Q: The target is a DDE-type integrase/transposase/recombinase from Lactobacillaceae: HLHDLSGVWQTDITYIQLTNHKWVYLATVLDPEKRKVLGYKIGNTRTAELATSALQMALDKHRKPLIIHSDMGSQYTSAEFNIKCQNYGLKHSYSLKGHPYDNG

The starting minibinder is: SEEEKEEELLILDGLDYLMELFTSDRFDPKSQDREYERQLAKLFKALSNPKIREALKAMFKVLKQFKPFVGPDSPRFQEAFRVLERELLQ

Predicted starting complex, target first:
Amino acid sequence: HLHDLSGVWQTDITYIQLTNHKWVYLATVLDPEKRKVLGYKIGNTRTAELATSALQMALDKHRKPLIIHSDMGSQYTSAEFNIKCQNYGLKHSYSLKGHPYDNG
Amino acid sequence: SEEEKEEELLILDGLDYLMELFTSDRFDPKSQDREYERQLAKLFKALSNPKIREALKAMFKVLKQFKPFVGPDSPRFQEAFRVLERELLQ
């Protein structure tokens, strides 16, 4: 059931092509209820540190959620990311690889 | 190369300005605060470089999925947002 989006944040990393040979990655944390970007980090590597940095920015500025939701990318299954979730008492929810999160 | 490093730094600066526009708590919908004008001016200056323009275009497409943190209730911000959309997404 996703009728109540209160207390849930979504996090994702996307890439932005700069040239044929270079990319930057954008990690975001958003509040789907308010449709606001709460935290972000831009970098040139797709790492757990990018993900934890975006999450930390959101946590520094906003009251923590009950749940942080992500895909199953290696940055989100990493020990570094999950230890941060545990330290803040967040439950980490995953979607299936390559599928939008759309059921409750 | 030194030219590639300088260009990459300019691109990252432009991307940071765009993200600041979408995420900053400093943009009050009713504020006369000049900070968003400064961020917009930085973005428009960066648009003169074609590679920076393409990077900003890609990021703006991603960010359109979210409400700007400031903007729905600010005619000045909405106008600037529409100008950016036209310049970047055609």
């Amino acid at each position: 059931h996703l009728h109540d989006l209160s207390g849930v944040w979504q996090t994702d990393i996307t890439y932005i092509q700069l040239t044929n040979h270079k990319w930057v990655y954008l990690a975001t944390v958003l509040d789907p209820e308010k449709r606001k970007v709460l935290g972000y980090k831009i970098g040139n590597t797709r790492t757990a540190e990018l993900a934890t940095s975006a999450l930390q920015m959101a946590l520094d500025k906003h009251r923590k959620p009950l749940i942080i939701h992500s895909d199953m990318g290696s940055q989100y299954t990493s020990a570094e990311f999950n230890i941060k979730c545990q330290n803040y008492g967040l439950k980490h929810s995953y979607s299936l690889k390559g599928h939008p999160y759309d059921n409750g | 190369s030194e030219e590639e490093k300088e260009e990459e730094l300019l691109i990252l600066d432009g991307l940071d300005y765009l993200m600041e526009l979408f995420t900053s708590d400093r943009f009050d919908p009713k504020s006369q605060d000049r900070e968003y004008e400064r961020q917009l001016a930085k973005l428009f200056k960066a648009l003169s470089n074609p590679k920076i323009r393409e990077a900003l275009k890609a990021m703006f497409k991603v960010l359109k999925q979210f409400k700007p943190f400031v903007g729905p209730d600010s005619p000045r911000f909405q106008e600037a947002f529409r100008v950016l959309e036209r310049e970047l997404l055609q």

A: Every structure and binding outcome here is predicted rather than measured.

Q: Binder M19 rests against target L26 and Y40, and binder F66 against target L30 and V37. Should I prioritize M19Q+F66Y?

A: No, predicted binding falls, and no reliable pose emerges. Both mutations bring polar groups to largely hydrophobic contacts, so either could be responsible.

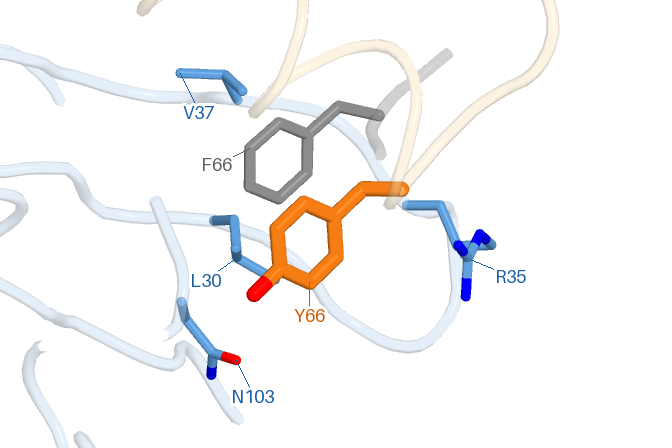
F66Y is shown with the old side chain gray, the new one orange, and target L30, R35 and V37 blue. Throughout, dashed lines are the polar contacts of just the one model drawn; the text counts only contacts that most of the models share.

Q: Binder L12, on the first helix with M19, grazes target V24 and I42. Does L12R+M19F strengthen or weaken the complex?

A: It weakens the modelled complex, leaving the binder's placement uncertain. Arginine's charge may be unwelcome beside those nonpolar residues.

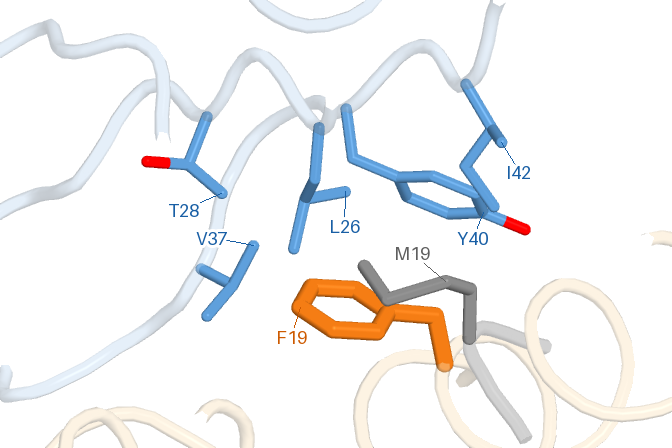
M19F is shown among target L26, T28, V37 and Y40.

Q: Binder F69 sits in a loop against target K36. Is binding enhanced by M19Y+F69K?

A: No, predicted binding is greatly diminished, with no dependable pose. Lysine could repel target K36, and tyrosine's hydroxyl may be costly to bury.

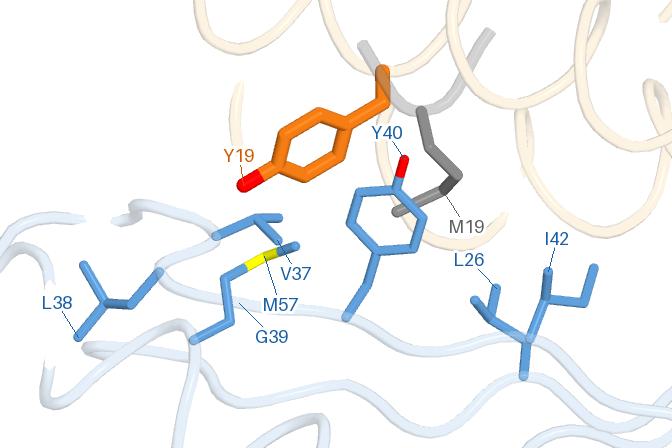
M19Y is shown near target L26, V37, Y40 and I42.

Q: Binder L15, a helical turn from M19, touches target I42. Does L15F+M19F favour binding or disfavour it?

A: Neither, the prediction suggests, so the baseline stays. Binder F15 reaches target L18, V24 and I42, and binder F19 meets target L26, T28, V37 and Y40. The rings apparently fit, but wider contact brings no clear gain.

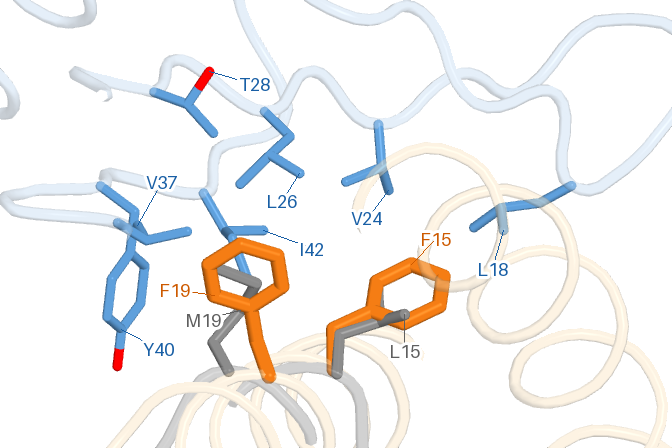
L15F+M19F is shown with target L18, V24, L26 and Y40.

Q: Binder E8, early in the first helix, forms a salt bridge with target K22. Should I prioritize E8M+M19D?

A: No, predicted binding falls sharply, and no pose is trustworthy. Removing a charge pair and putting a carboxylate into a hydrophobic patch could both hurt.

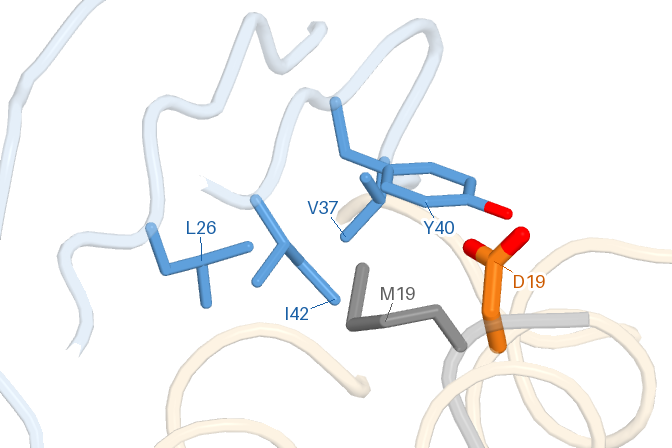
M19D is shown near target L26, V37 and Y40, with the two binders superimposed.

Q: Binder F22 has no stable target contact, while F69 leans on target K36. Does F22L+F69Y strengthen or weaken the complex?

A: It strengthens the predicted complex and becomes the baseline. Binder Y69 lies against target L30, while binder L22 still lacks a steady partner. The loop's ring may be better seated, though neither mutation is tested alone.

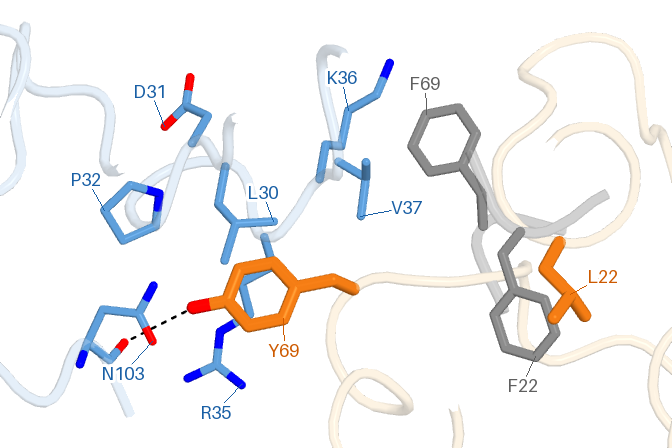
F22L+F69Y is shown near target L30, P32, K36 and V37, with the two binders superimposed.

Q: Binder L15 now contacts target V24 and I42, and binder A55, on the third helix, skims target L18. Is binding enhanced by L15W+A55F?

A: No, it is expected to be much diminished, and the binder finds no convincing position. The two larger side chains may overcrowd this region.

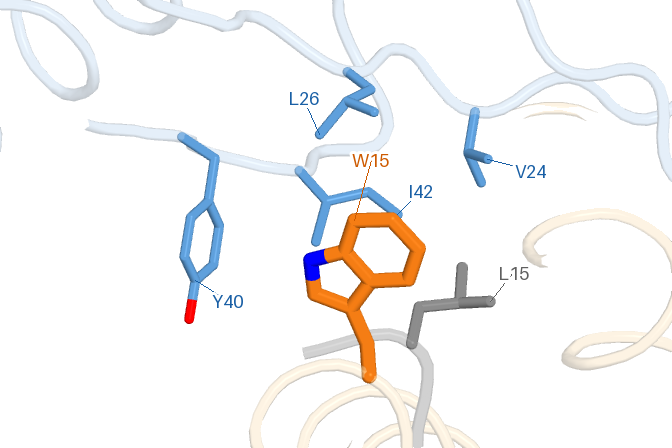
L15W is shown beside target V24, L26, Y40 and I42.

Q: Binder I11 only brushes target L18. Does I11V+L15F favour binding or disfavour it?

A: It strongly disfavours predicted binding, with no reliable pose. Phenylalanine at binder position 15 is tolerated in L15F+M19F, so the shorter valine or the different surrounding sequence may matter.

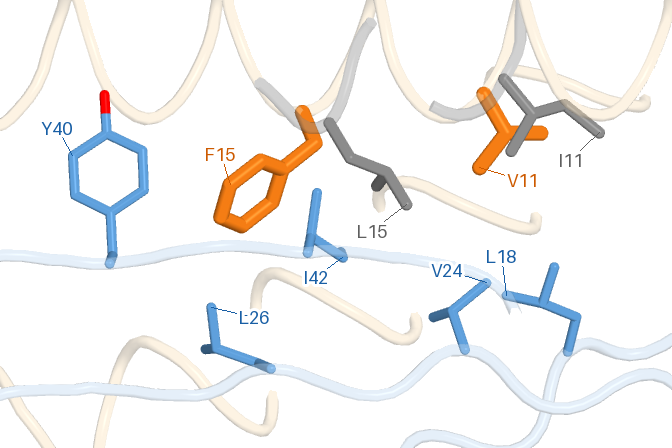
I11V+L15F is shown with target L18, V24 and I42.

Q: Binder M59, on the third helix, nestles against target I16, L26 and I42. Should I prioritize L15V+M59R?

A: No, predicted binding drops steeply and the placement becomes uncertain. Burying arginine among those hydrophobic residues is a likely cost, and valine may add to it.

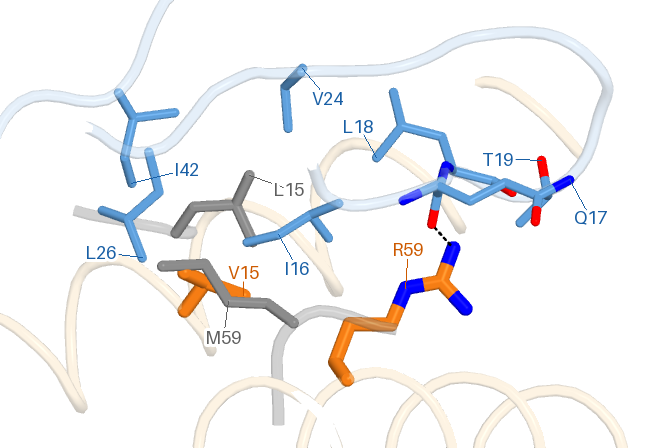
L15V+M59R is shown among target I16, V24, L26 and I42.

Q: Does I11L+L15V, at the positions facing target L18, V24 and I42, strengthen or weaken the complex?

A: It weakens the modelled complex. Binder L11 settles against target L18, but binder V15 keeps only target I42, which binder M19 and M59 no longer touch. Valine may be too short to maintain the surrounding packing.

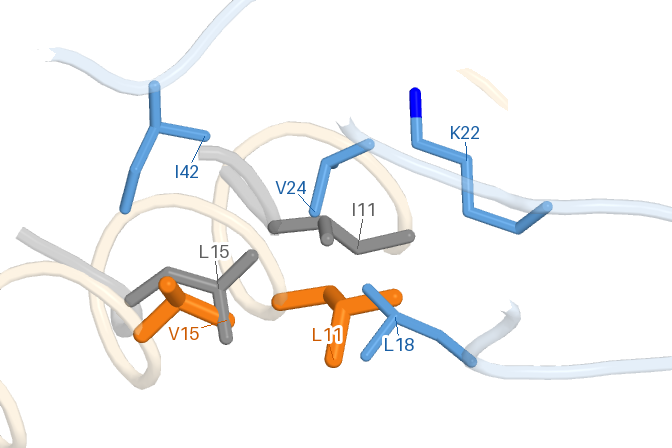
I11L+L15V is shown beside target L18, V24 and I42.

Q: Binder E8 and loop residue D25 form salt bridges with target K22 and K36, respectively. Is binding enhanced by E8Q+D25E?

A: No, predicted binding is diminished. Binder E25 keeps its bridge, whereas binder Q8 hydrogen-bonds to target N44 instead. The lost charge pair with target K22 seems the likelier cause.

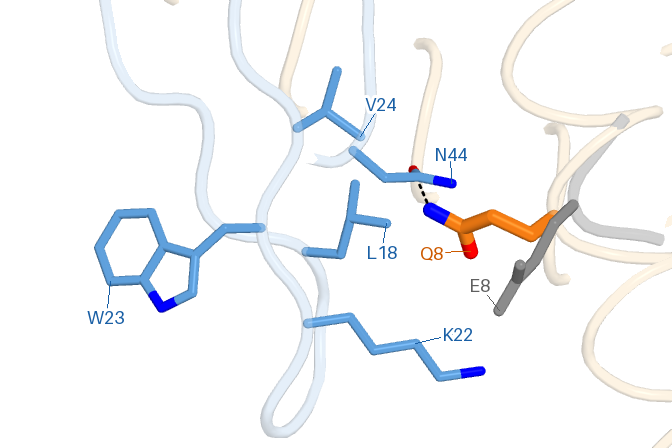
E8Q is shown near target L18, K22 and N44.

Q: Does E8L+M59F, replacing that same glutamate and the methionine against target I16, L26 and I42, favour binding or disfavour it?

A: It disfavours binding in the prediction. Binder F59 keeps those partners, while binder L8 touches target N44. The missing salt bridge is again suspect, although the ring's bulk could contribute.

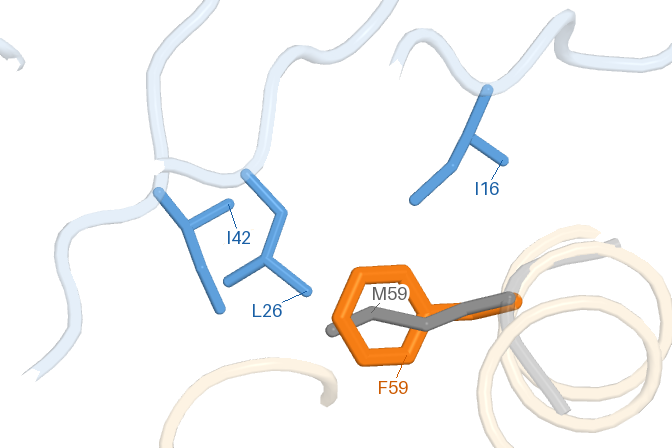
M59F is shown against target I16, L26 and I42.

Q: In this baseline, binder M19 contacts target L26, Y40 and I42, and binder F66 grazes target T14. Should I prioritize M19G+F66T?

A: No, predicted binding falls a long way, without a dependable pose. Both mutations remove hydrophobic bulk, and glycine may also loosen the first helix.

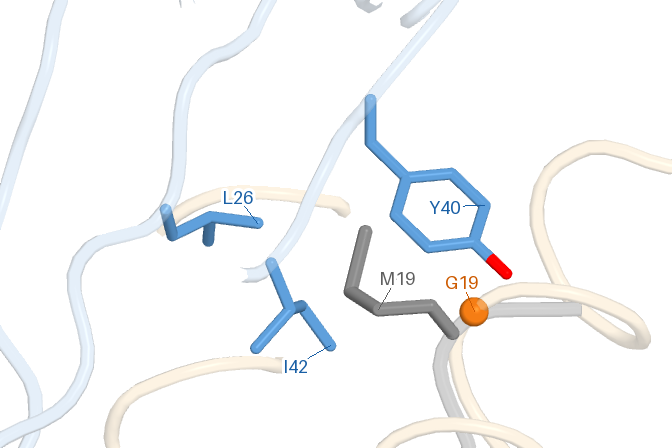
M19G is shown with target L26, Y40 and I42.

Q: Binder E20 has a backbone hydrogen bond with target Y40, and binder Y69 rests on target L30. Does E20L+Y69L strengthen or weaken the complex?

A: It greatly weakens the predicted complex, leaving no clear placement. Leucine may be a poor substitute for the loop's broad ring, but the two effects cannot be separated.

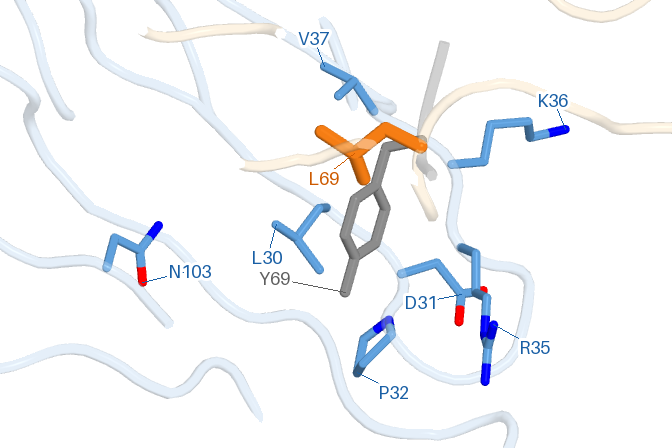
Y69L is shown near target L30, P32, R35 and K36.

Q: Binder D16, on the first helix, lightly touches target Y40 and I42. Is binding enhanced by D16V+M19Y?

A: No, computed binding is severely diminished and the pose is unreliable. Both variants containing M19Y fare badly, hinting that the hydroxyl suits this patch poorly, though each carries another mutation.

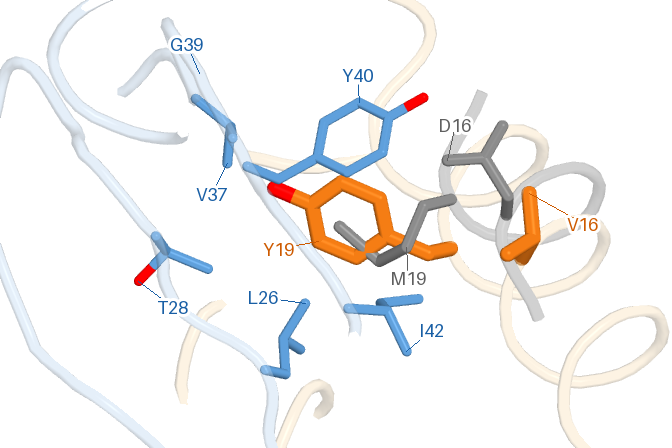
D16V+M19Y is shown among target L26, V37, Y40 and I42.

Q: Binder T23, late in the first helix, touches target V37, while binder E54, on the third, has no lasting contact. Does T23V+E54R favour binding or disfavour it?

A: It favours predicted binding, and both mutations join the baseline. Binder V23 spans target V37, L38, G39 and Y40, and binder D16 gains hydrogen bonds to target Y40. Replacing a hydroxyl with a methyl plausibly suits this strand. Binder R54 has no steady partner but could help indirectly.

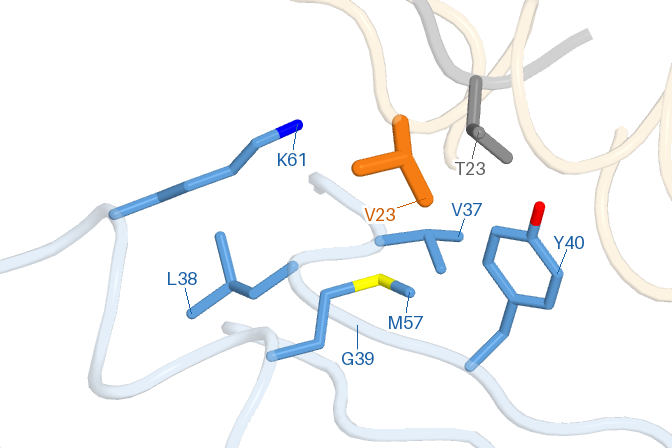
T23V is shown along target V37, L38, G39 and Y40.

Q: Binder E7 has no stable contact, while E8 touches target L18 and pairs with target K22. Should I prioritize E7D+E8D?

A: There is no particular reason to; predicted binding is about the same and the baseline stays. Binder D8 keeps both contacts and hydrogen-bonds to target T19, which binder D7 brushes. Retaining the negative charge may matter more than side-chain length.

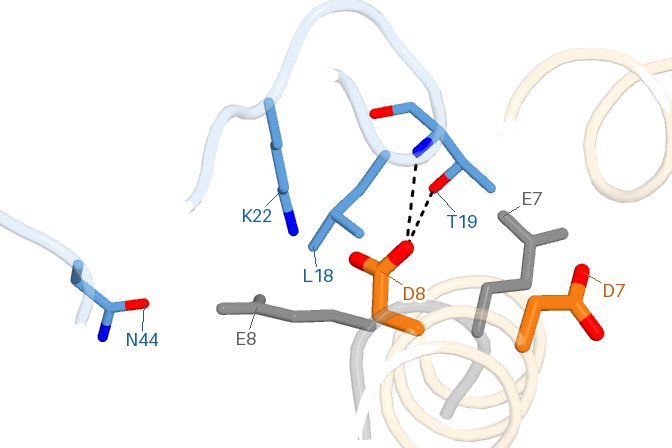
E7D+E8D is shown near target L18, T19 and K22.

Q: Binder E20 hydrogen-bonds to target Y40, and binder S24, in a loop, lacks a steady contact. Does E20R+S24D strengthen or weaken the complex?

A: It strengthens the modelled complex and becomes the baseline. Binder R20 merely grazes target Y40, and binder D24 has no regular partner, so their contacts do not explain the gain. Elsewhere, binder D16 picks up target I42 and binder M59 regains target I16.

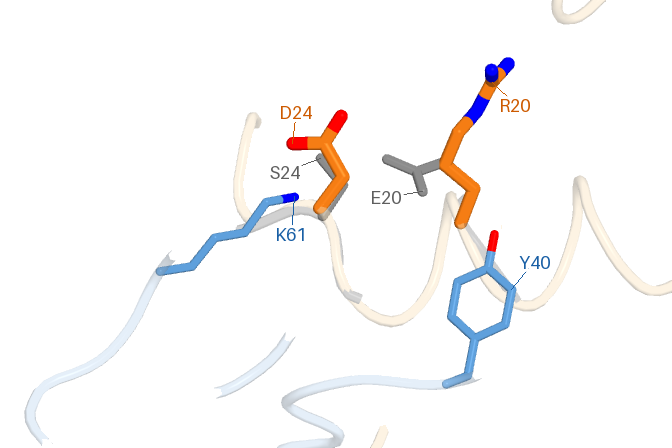
E20R+S24D is shown with target Y40 and K61.

Q: Binder E8 still lies against target L18 and bridges to target K22, while binder Q39, on the second helix, has no persistent contact. Is binding enhanced by E8K+Q39E?

A: No, predicted binding is diminished. Binder K8 still touches target L18 but puts a positive charge near target K22, probably turning attraction into repulsion.

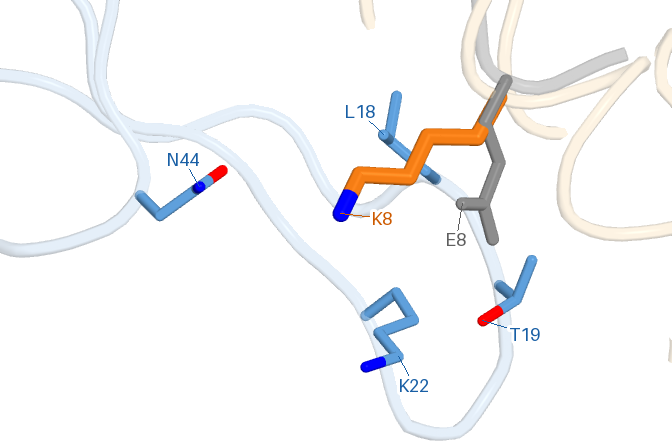
E8K is shown beside target L18, T19 and K22.

Q: Which design comes out best overall?

A: The one carrying F22L+F69Y, T23V+E54R and E20R+S24D is predicted to bind far better than the start, with a confidently modelled interface: SEEEKEEELLILDGLDYLMRLLVDDRFDPKSQDREYERQLAKLFKALSNPKIRRALKAMFKVLKQFKPYVGPDSPRFQEAFRVLERELLQ

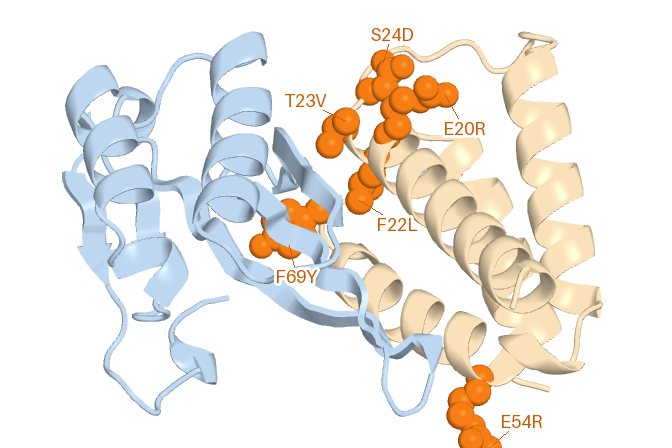
The whole final complex is shown with the target pale blue, the binder pale orange, and side chains that differ from the start as orange spheres.

Q: What does this target want from a binder?

A: The predictions favour hydrophobic helix faces laid across the target's strands. Binder I11, L12, L15, A55, M59 and V62 cover target I16, L18, V24 and I42, while binder M19, L22, V23 and F66 cover the patch around target L26, V37 and Y40. A tyrosine at binder position 69 suits the edge at target L30, P32 and R35 through V37. Around this core they favour acidic residues: binder E8 and D25 opposite target K22 and K36, and binder D16 hydrogen-bonding to target Y40.

Because the mutations come in pairs, lessons about single positions remain inferences. On the binder, the predictions argue against losing the negative charge at 8, placing arginine at 12 or 59, using valine or tryptophan at 15, putting polar residues or glycine at 19, and giving up the aromatic rings at 66 and 69.